# Side Chains at the Interface: A Minibinder Against a DUF4375 Protein

Picture a surface of helices bearing aromatic side chains, bordered by loops that carry charged residues, glycines and prolines. That was the part of our target, a DUF4375 domain-containing protein, covered by a helical minibinder of 85 residues.

The target sequence: MKVKIKQEELQSFELSWLCIRPMLHAVRGKDLSIKSEMYNQLNEGQKGIFLFYSYHNHADTLAAFYWFSAYNINELRSWNGIKNGVLYFGDGRMADLLDDIKLFIEKRNKSERPISPGDLELDPALFDEVSRLYDSYNECSKHTIIRMNEWILTNQPDFIEDFI

The starting binder: MTFLEKMKLGAEALTKYLKKHPDNEPAKMALSEALETISLVEKGEKNFGMSGESMGAFQHAVMEENNLTPEEFLKKMKGVFEKLI

Structure prediction before any mutation:
Amino acid sequence: MKVKIKQEELQSFELSWLCIRPMLHAVRGKDLSIKSEMYNQLNEGQKGIFLFYSYHNHADTLAAFYWFSAYNINELRSWNGIKNGVLYFGDGRMADLLDDIKLFIEKRNKSERPISPGDLELDPALFDEVSRLYDSYNECSKHTIIRMNEWILTNQPDFIEDFI
Amino acid sequence: MTFLEKMKLGAEALTKYLKKHPDNEPAKMALSEALETISLVEKGEKNFGMSGESMGAFQHAVMEENNLTPEEFLKKMKGVFEKLI
């Protein structure tokens, strides 16, 4: 499973997204077991990128980051996979941040469920804590994307079938 | 419950919730995305999804309007978000 991209897209910040988007779209609307079957057919670089964007694309606001991190940690149990994926690309800084987010969410789990996006509007201390984590996440995720793009550039046959 | 039935339950809960909270923007977005998802599923299409903020608002509305605890929601609506991500 590989993609076709435009030659100019090799230089795009979106390169890693363009290389994994068809795989994510192919499993949209399917059960987790079917998503796992797709995932298992991927090479190791594709696996890391797949898990990262599965999380990253749904963490696009402060409230979404808070709720969706909790969902990935508590329900999907996918956090170790995401962490191992970013480590595959040598991103120890993001891996450490993912640990910090997990510890924060686990602390919140002891208070009251469910974790809700609305909690942020009602609790200024919570808002400040989540904001700090999200600011760090936004900075770290840019670095993660750059490292994944660099990996693709040096391993193009693993990701790119042809240019269009 | 099927995925479609869970989405319809969510859309109904969001509709009721919005009558009480008409200015809640996350709930408005969640309702719009839930209705679009229902339409796409009924057409046999699979290119639907929901933002994380919308999924959280969906859960909140279902719990509030049906007086569910978090544990009761997770049981009743099992798997609903897996198809949206």
């Amino acid at each position: 499973m590989k993609v076709k991209i435009k030659q100019e897209e090799l230089q795009s910040f979106e390169l890693s997204w363009l290389c994994i988007r068809p795989m994510l779209h192919a499993v949209r609307g399917k059960d987790l077991s079917i998503k796992s079957e797709m995932y298992n057919q991927l090479n190791e670089g594709q696996k890391g990128i797949f898990l990262f964007y599965s999380y990253h694309n749904h963490a696009d606001t402060l409230a979404a980051f808070y709720w969706f991190s909790a969902y990935n940690i508590n329900e999907l149990r996918s956090w170790n996979g995401i962490k191992n994926g970013v480590l595959y690309f040598g991103d120890g800084r993001m891996a450490d941040l993912l640990d910090d987010i997990k510890l924060f969410i686990e602390k919140r789990n002891k208070s009251e469920r469910p974790i809700s996006p609305g909690d942020l509007e009602l609790d200024p201390a919570l808002f400040d804590e989540v904001s700090r984590l999200y600011d760090s996440y936004n900075e770290c995720s840019k670095h993660t994307i750059i490292r994944m793009n660099e990996w693709i550039l040096t391993n193009q046959p693993d990701f790119i079938e042809d240019f269009i | 419950m099927t995925f479609l039935e869970k989405m319809k339950l969510g859309a109904e809960a969001l509709t009721k919730y919005l009558k009480k909270h008409p200015d809640n923007e996350p709930a408005k977005m969640a309702l719009s995305e839930a209705l679009e998802t229902i339409s796409l599923v009924e057409k046999g299409e699979k290119n639907f999804g929901m933002s994380g903020e919308s999924m959280g608002a969906f859960q909140h509305a279902v719990m509030e309007e049906n007086n569910l605890t978090p544990e009761e929601f997770l049981k009743k609506m099992k798997g609903v978000f897996e198809k949206l991500i």

Every structure and every change in binding here came from computation, and no measurement confirmed them. Each mutant was made from the running best and compared with it, beginning with the starting binder.

## The aromatic patch and its polar edges

Let's begin with I85Q, at the binder's C-terminus, where isoleucine rested against the target's H58, F68 and L76. Predicted affinity fell. The mutant could not be placed reliably on the target, but glutamine's polar amide was probably a poor match for those largely nonpolar neighbours.

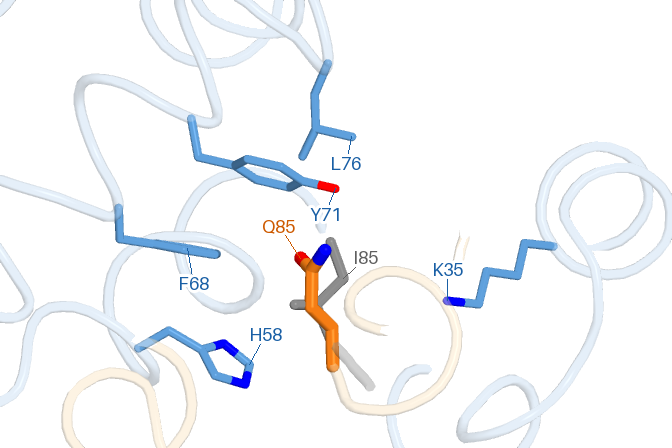
I85Q, with the old side chain gray, the new one orange, and target residues K35, H58, F68, Y71 and L76 blue. Dashes in these pictures mark polar contacts in a single prediction; the description keeps to bonds found in a majority of the models.

In the binder's fourth helix, L74D replaced a leucine that lay against the target's E75. This substitution was predicted to weaken binding greatly. No dependable bound structure emerged, though repulsion between two neighbouring carboxylates was a natural suspect.

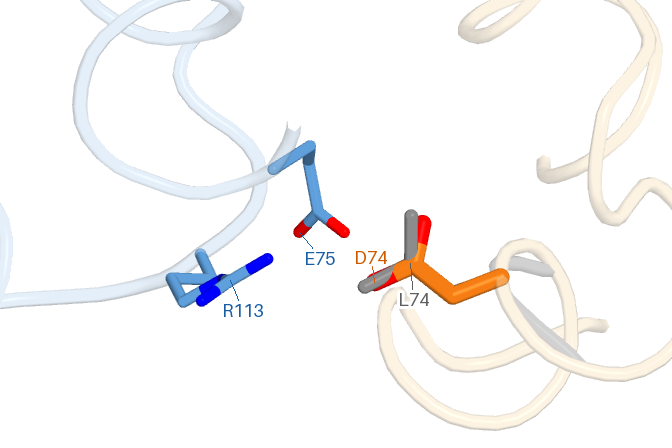
L74D laid onto the earlier design's pose, near target residues E75 and R113.

Back at the terminus, I85D put aspartate where isoleucine had touched the target's H58, F68 and L76. Predicted affinity fell steeply, and the binder's placement was uncertain. Taking water away from a charge generally costs more than taking it from an amide, which may explain why aspartate fared worse than glutamine.

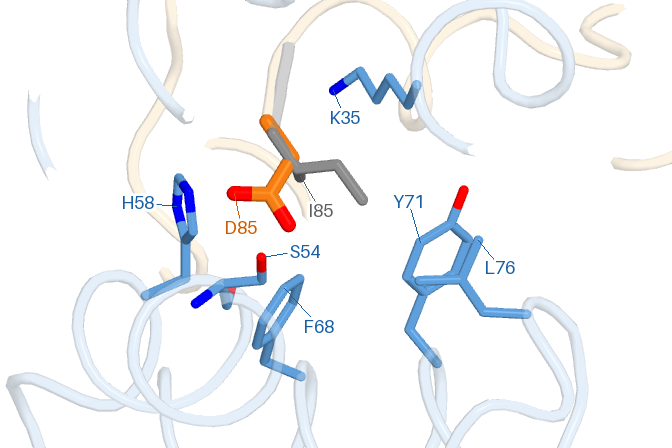
I85D laid onto the earlier design's pose, among target residues including H58, F68 and L76.

E53Y changed a glutamate in the binder's third helix that hydrogen-bonded to the target's T61 and leaned on A63 and A64. It was predicted to diminish binding sharply. With no trustworthy complex to inspect, I can only suggest that a rigid ring could not reproduce glutamate's fit.

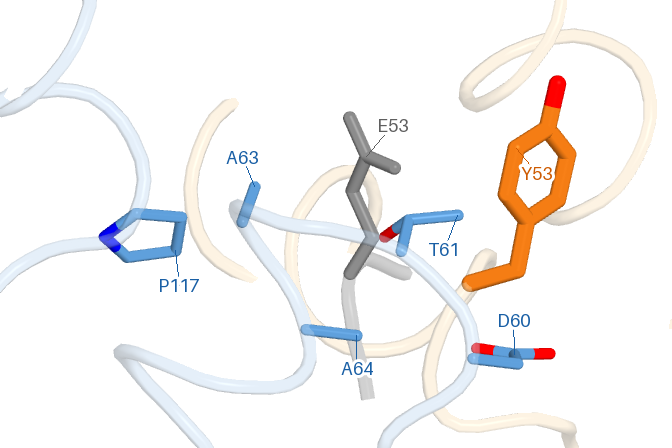
E53Y beside target residues D60, T61, A63, A64 and P117.

What about F81A, in the binder's fifth helix, where phenylalanine met the target's W67 and Y71? Here predicted affinity fell a long way. The modelling settled on no clear arrangement, but alanine's lone methyl group presumably could not fill the space against those two rings.

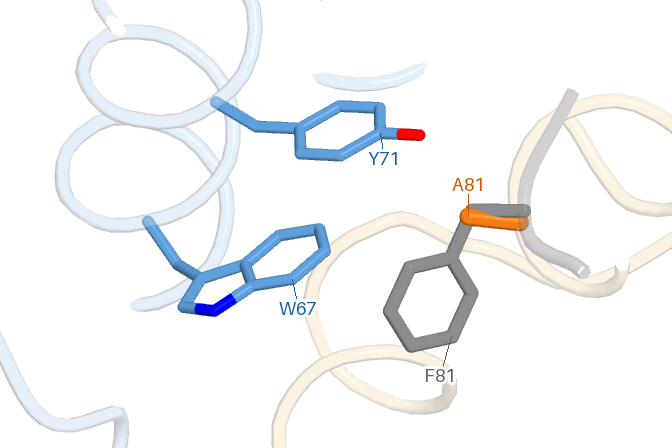
F81A with target residues W67 and Y71.

M55V exchanged one hydrophobic residue for another in the third helix, where methionine nestled against the target's W67 and F68. The exchange was predicted to weaken binding severely, and the bound geometry remained unresolved. Valine, shorter and branched near the backbone, may have lacked the reach or suited the helix less well.

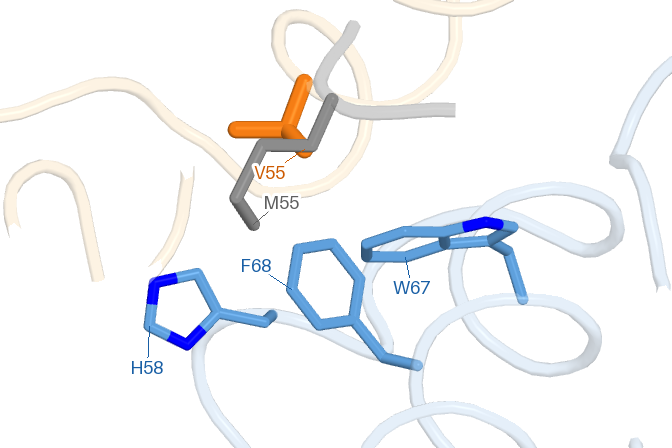
M55V with target residues H58, W67 and F68.

With L74N, asparagine took the place of the leucine beside the target's E75. Predicted affinity rose, and this mutant became the running best. Asparagine stayed against E75 and added a hydrogen bond to it. Compare aspartate: the shapes are nearly identical, so the difference probably lay in offering that glutamate a neutral donor instead of a like charge.

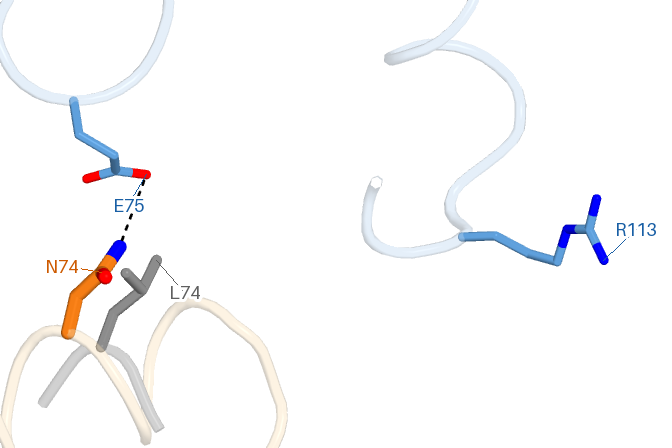
L74N near target residues E75 and R113.

## The flanking helices and loops

E82Y altered a fifth-helix glutamate that touched the target's L32 and made a backbone hydrogen bond to K35. The substitution was predicted to diminish binding greatly. Tyrosine reached both L32 and L76, and the binder's K83 now touched the target's K30, but position 82 no longer bonded to K35. Losing that bond, or the negative charge near a lysine, may have outweighed the added packing.

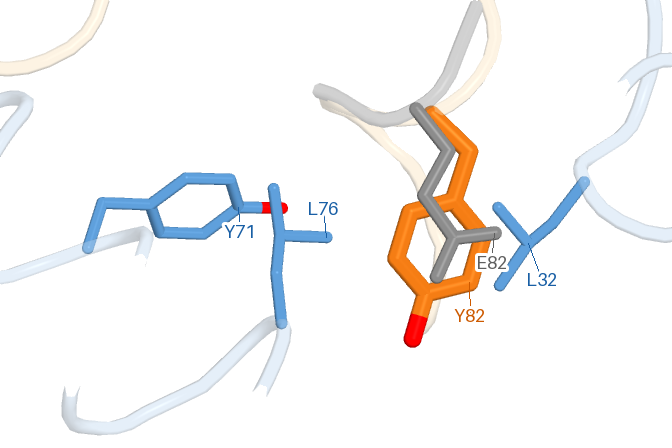
E82Y with target residues L32, Y71 and L76.

In the fourth helix, P70L replaced a proline that sat against the target's P114. Predicted affinity rose substantially, so the running best now carried both L74N and P70L. Leucine had the same partner, and the contacts alone did not explain the gain. Perhaps it covered the ring of P114 more fully, or eased a constraint on the binder's backbone.

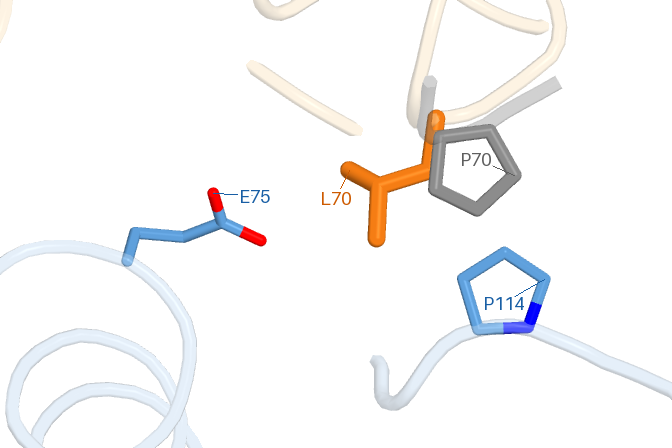
P70L with target residues E75 and P114.

Now consider K83F. This fifth-helix lysine lay against the target's G29 and D31, with a backbone-to-backbone hydrogen bond to the first and a salt bridge to the second. Phenylalanine was predicted to weaken binding. It kept the backbone bond and spread across G29, K30 and D31, while the binder's F48 and G52 gained backbone bonds to the target's R28 and H58, respectively. Apparently these did not make up for the missing salt bridge.

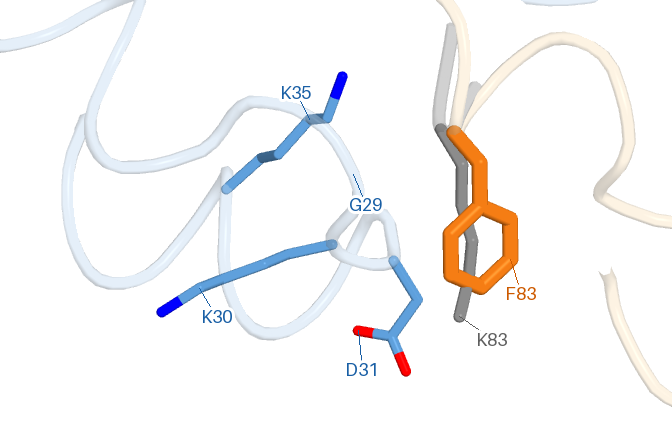
K83F with target residues G29, K30, D31 and K35.

## Around the target's H58 and T61

G52M added a side chain in the third helix, where glycine only grazed the target's H58, A64 and W67. Predicted affinity fell sharply. Methionine contacted all three, plus F68, and the binder's I85 gained a backbone bond to the target's G29. However, the binder's E53 lost its hold on T61 and A64, and its F48 left G29. The extra bulk seemed to have pushed neighbouring contacts apart.

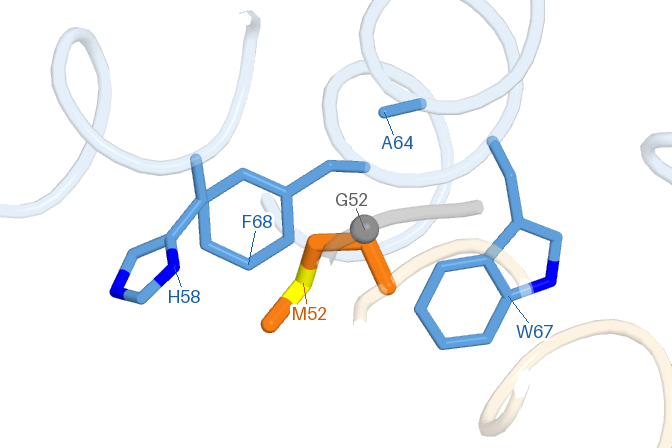
G52M among target residues H58, A64, W67 and F68.

G52L put leucine at that same glycine, with its faint contacts to the target's H58, A64 and W67. A large fall in predicted affinity followed, with no reliable picture of the complex. Together, the two mutants suggested that the helix approached the target too closely here for a big side chain.

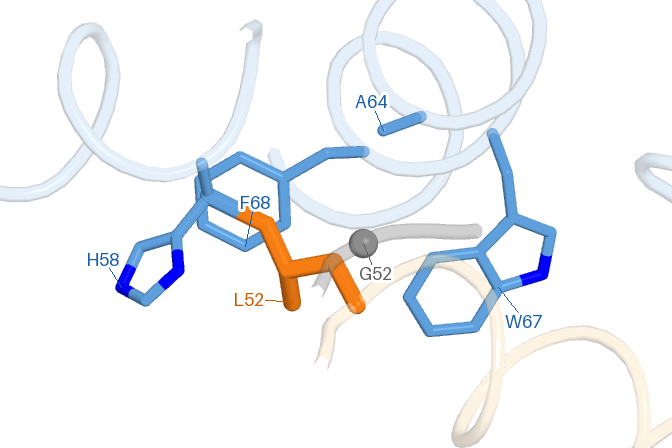
G52L among target residues H58, A64, W67 and F68.

I85M returned to the terminal isoleucine, which in the running best touched the target's H58 and F68 and bonded through its backbone to K35. Predicted affinity was essentially unchanged, so isoleucine stayed. Methionine contacted H58, F68 and L76, without the K35 bond. A flexible nonpolar side chain of similar volume seemed an even trade.

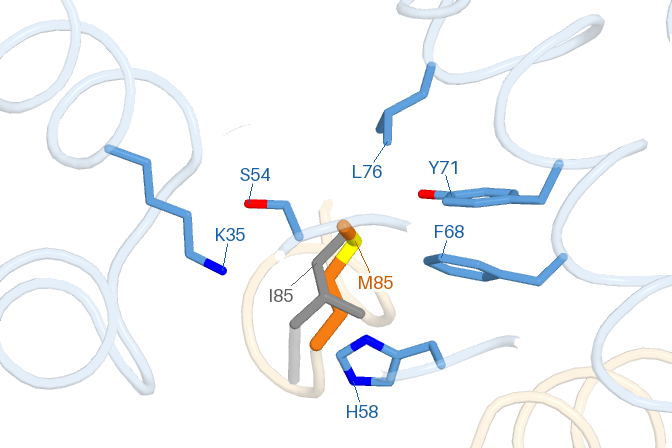
I85M with target residues including K35, H58, F68 and L76.

E53I placed a branched hydrocarbon where glutamate had bonded to the target's T61 and touched A63 and A64. It was predicted to diminish binding. Isoleucine retained only the A63 contact, suggesting that nonpolar character could not stand in for glutamate's reach and hydrogen bond.

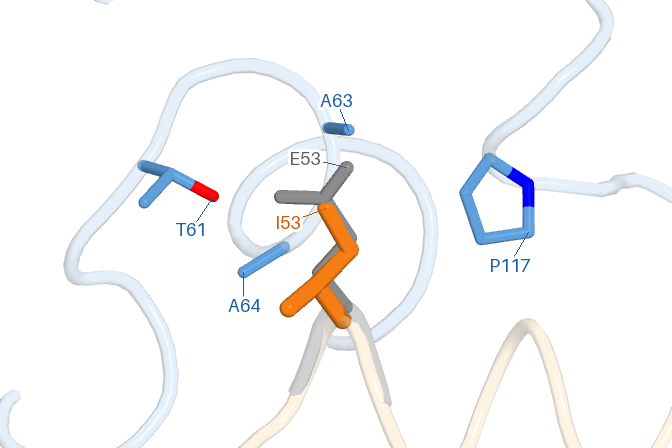
E53I beside target residues T61, A63, A64 and P117.

I85Y brought a ring to the terminus, in place of the isoleucine that met the target's H58 and F68 and bonded to K35. Predicted affinity fell heavily. Tyrosine touched H58, F68, Y71 and L76, and the binder's E82 gained a bond to the target's L32 backbone, but the terminal bond to K35 was gone. Methionine had lost that bond without penalty, so tyrosine's bulk or polar hydroxyl was the likelier cause.

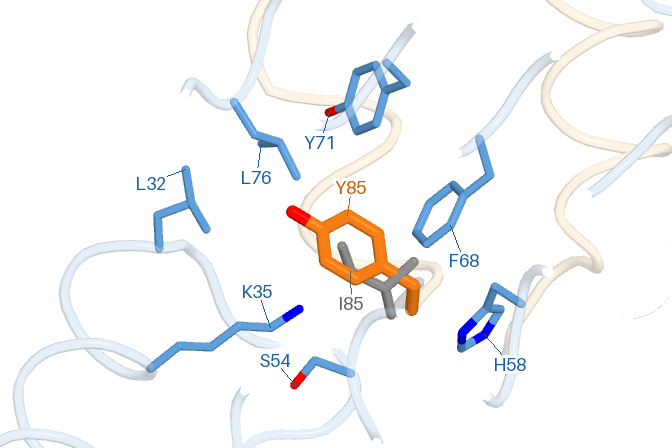
I85Y with target residues including L32, H58, F68, Y71 and L76.

E53N substituted a shorter, neutral polar residue for the glutamate spanning the target's T61, A63 and A64. This was predicted to weaken binding greatly. Only the A64 contact survived. Asparagine can form hydrogen bonds, but it probably lacked the length or the charge to engage T61 from here.

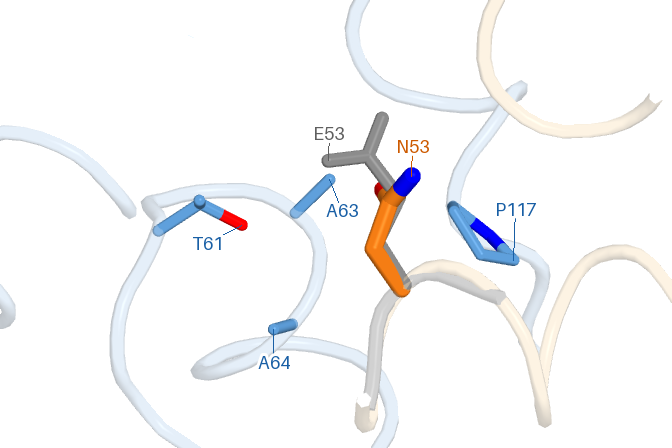
E53N beside target residues T61, A63, A64 and P117.

## The target loop around P117

A57W put tryptophan in the binder's third helix, where alanine had just brushed the target's P117. The substitution was predicted to boost binding strongly, and it joined the running best. Tryptophan lay over P117 and G118. Elsewhere, the binder's G52 gained a backbone-to-backbone bond with the target's H58, and the binder's H60 bonded to S116. Proline and glycine offer a good resting place for a flat ring, which probably filled unused space and steadied the helix.

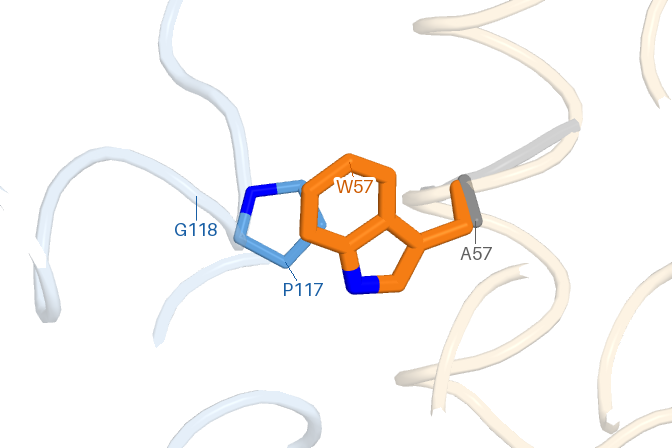
A57W with target residues P117 and G118.

## The interface as a whole

The best design overall combined L74N, P70L and A57W. Its predicted affinity was far above that of the start, and its interface was modelled with confidence.

Its sequence: MTFLEKMKLGAEALTKYLKKHPDNEPAKMALSEALETISLVEKGEKNFGMSGESMGWFQHAVMEENNLTLEEFNKKMKGVFEKLI

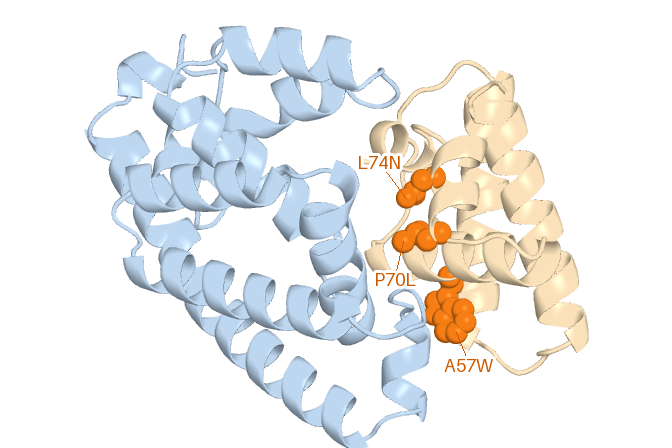
The whole final complex, with the target pale blue, the binder pale orange, and the side chains introduced by A57W, P70L and L74N as orange spheres.

So what did this target want from a binder? On its aromatic patch, the predictions favored nonpolar side chains of the appropriate size: methionine at binder position 55, phenylalanine at 81, and isoleucine or methionine at 85. Along its proline-bearing loop, they favored a broad ring at 57 and leucine at 70. At the polar edges, they favored matched partners: glutamate at 53 for the target's T61, asparagine at 74 for E75, lysine at 83 for D31, and glutamate at 82 near L32 and K35.

They also favored keeping glycine at binder position 52, and avoiding a negative charge at 74, smaller side chains at 55 and 81, and polar or oversized ones at 85. Extra contact was no guarantee: at 52, 82 and 83, added packing came with the loss of an existing polar interaction, and predicted affinity fell.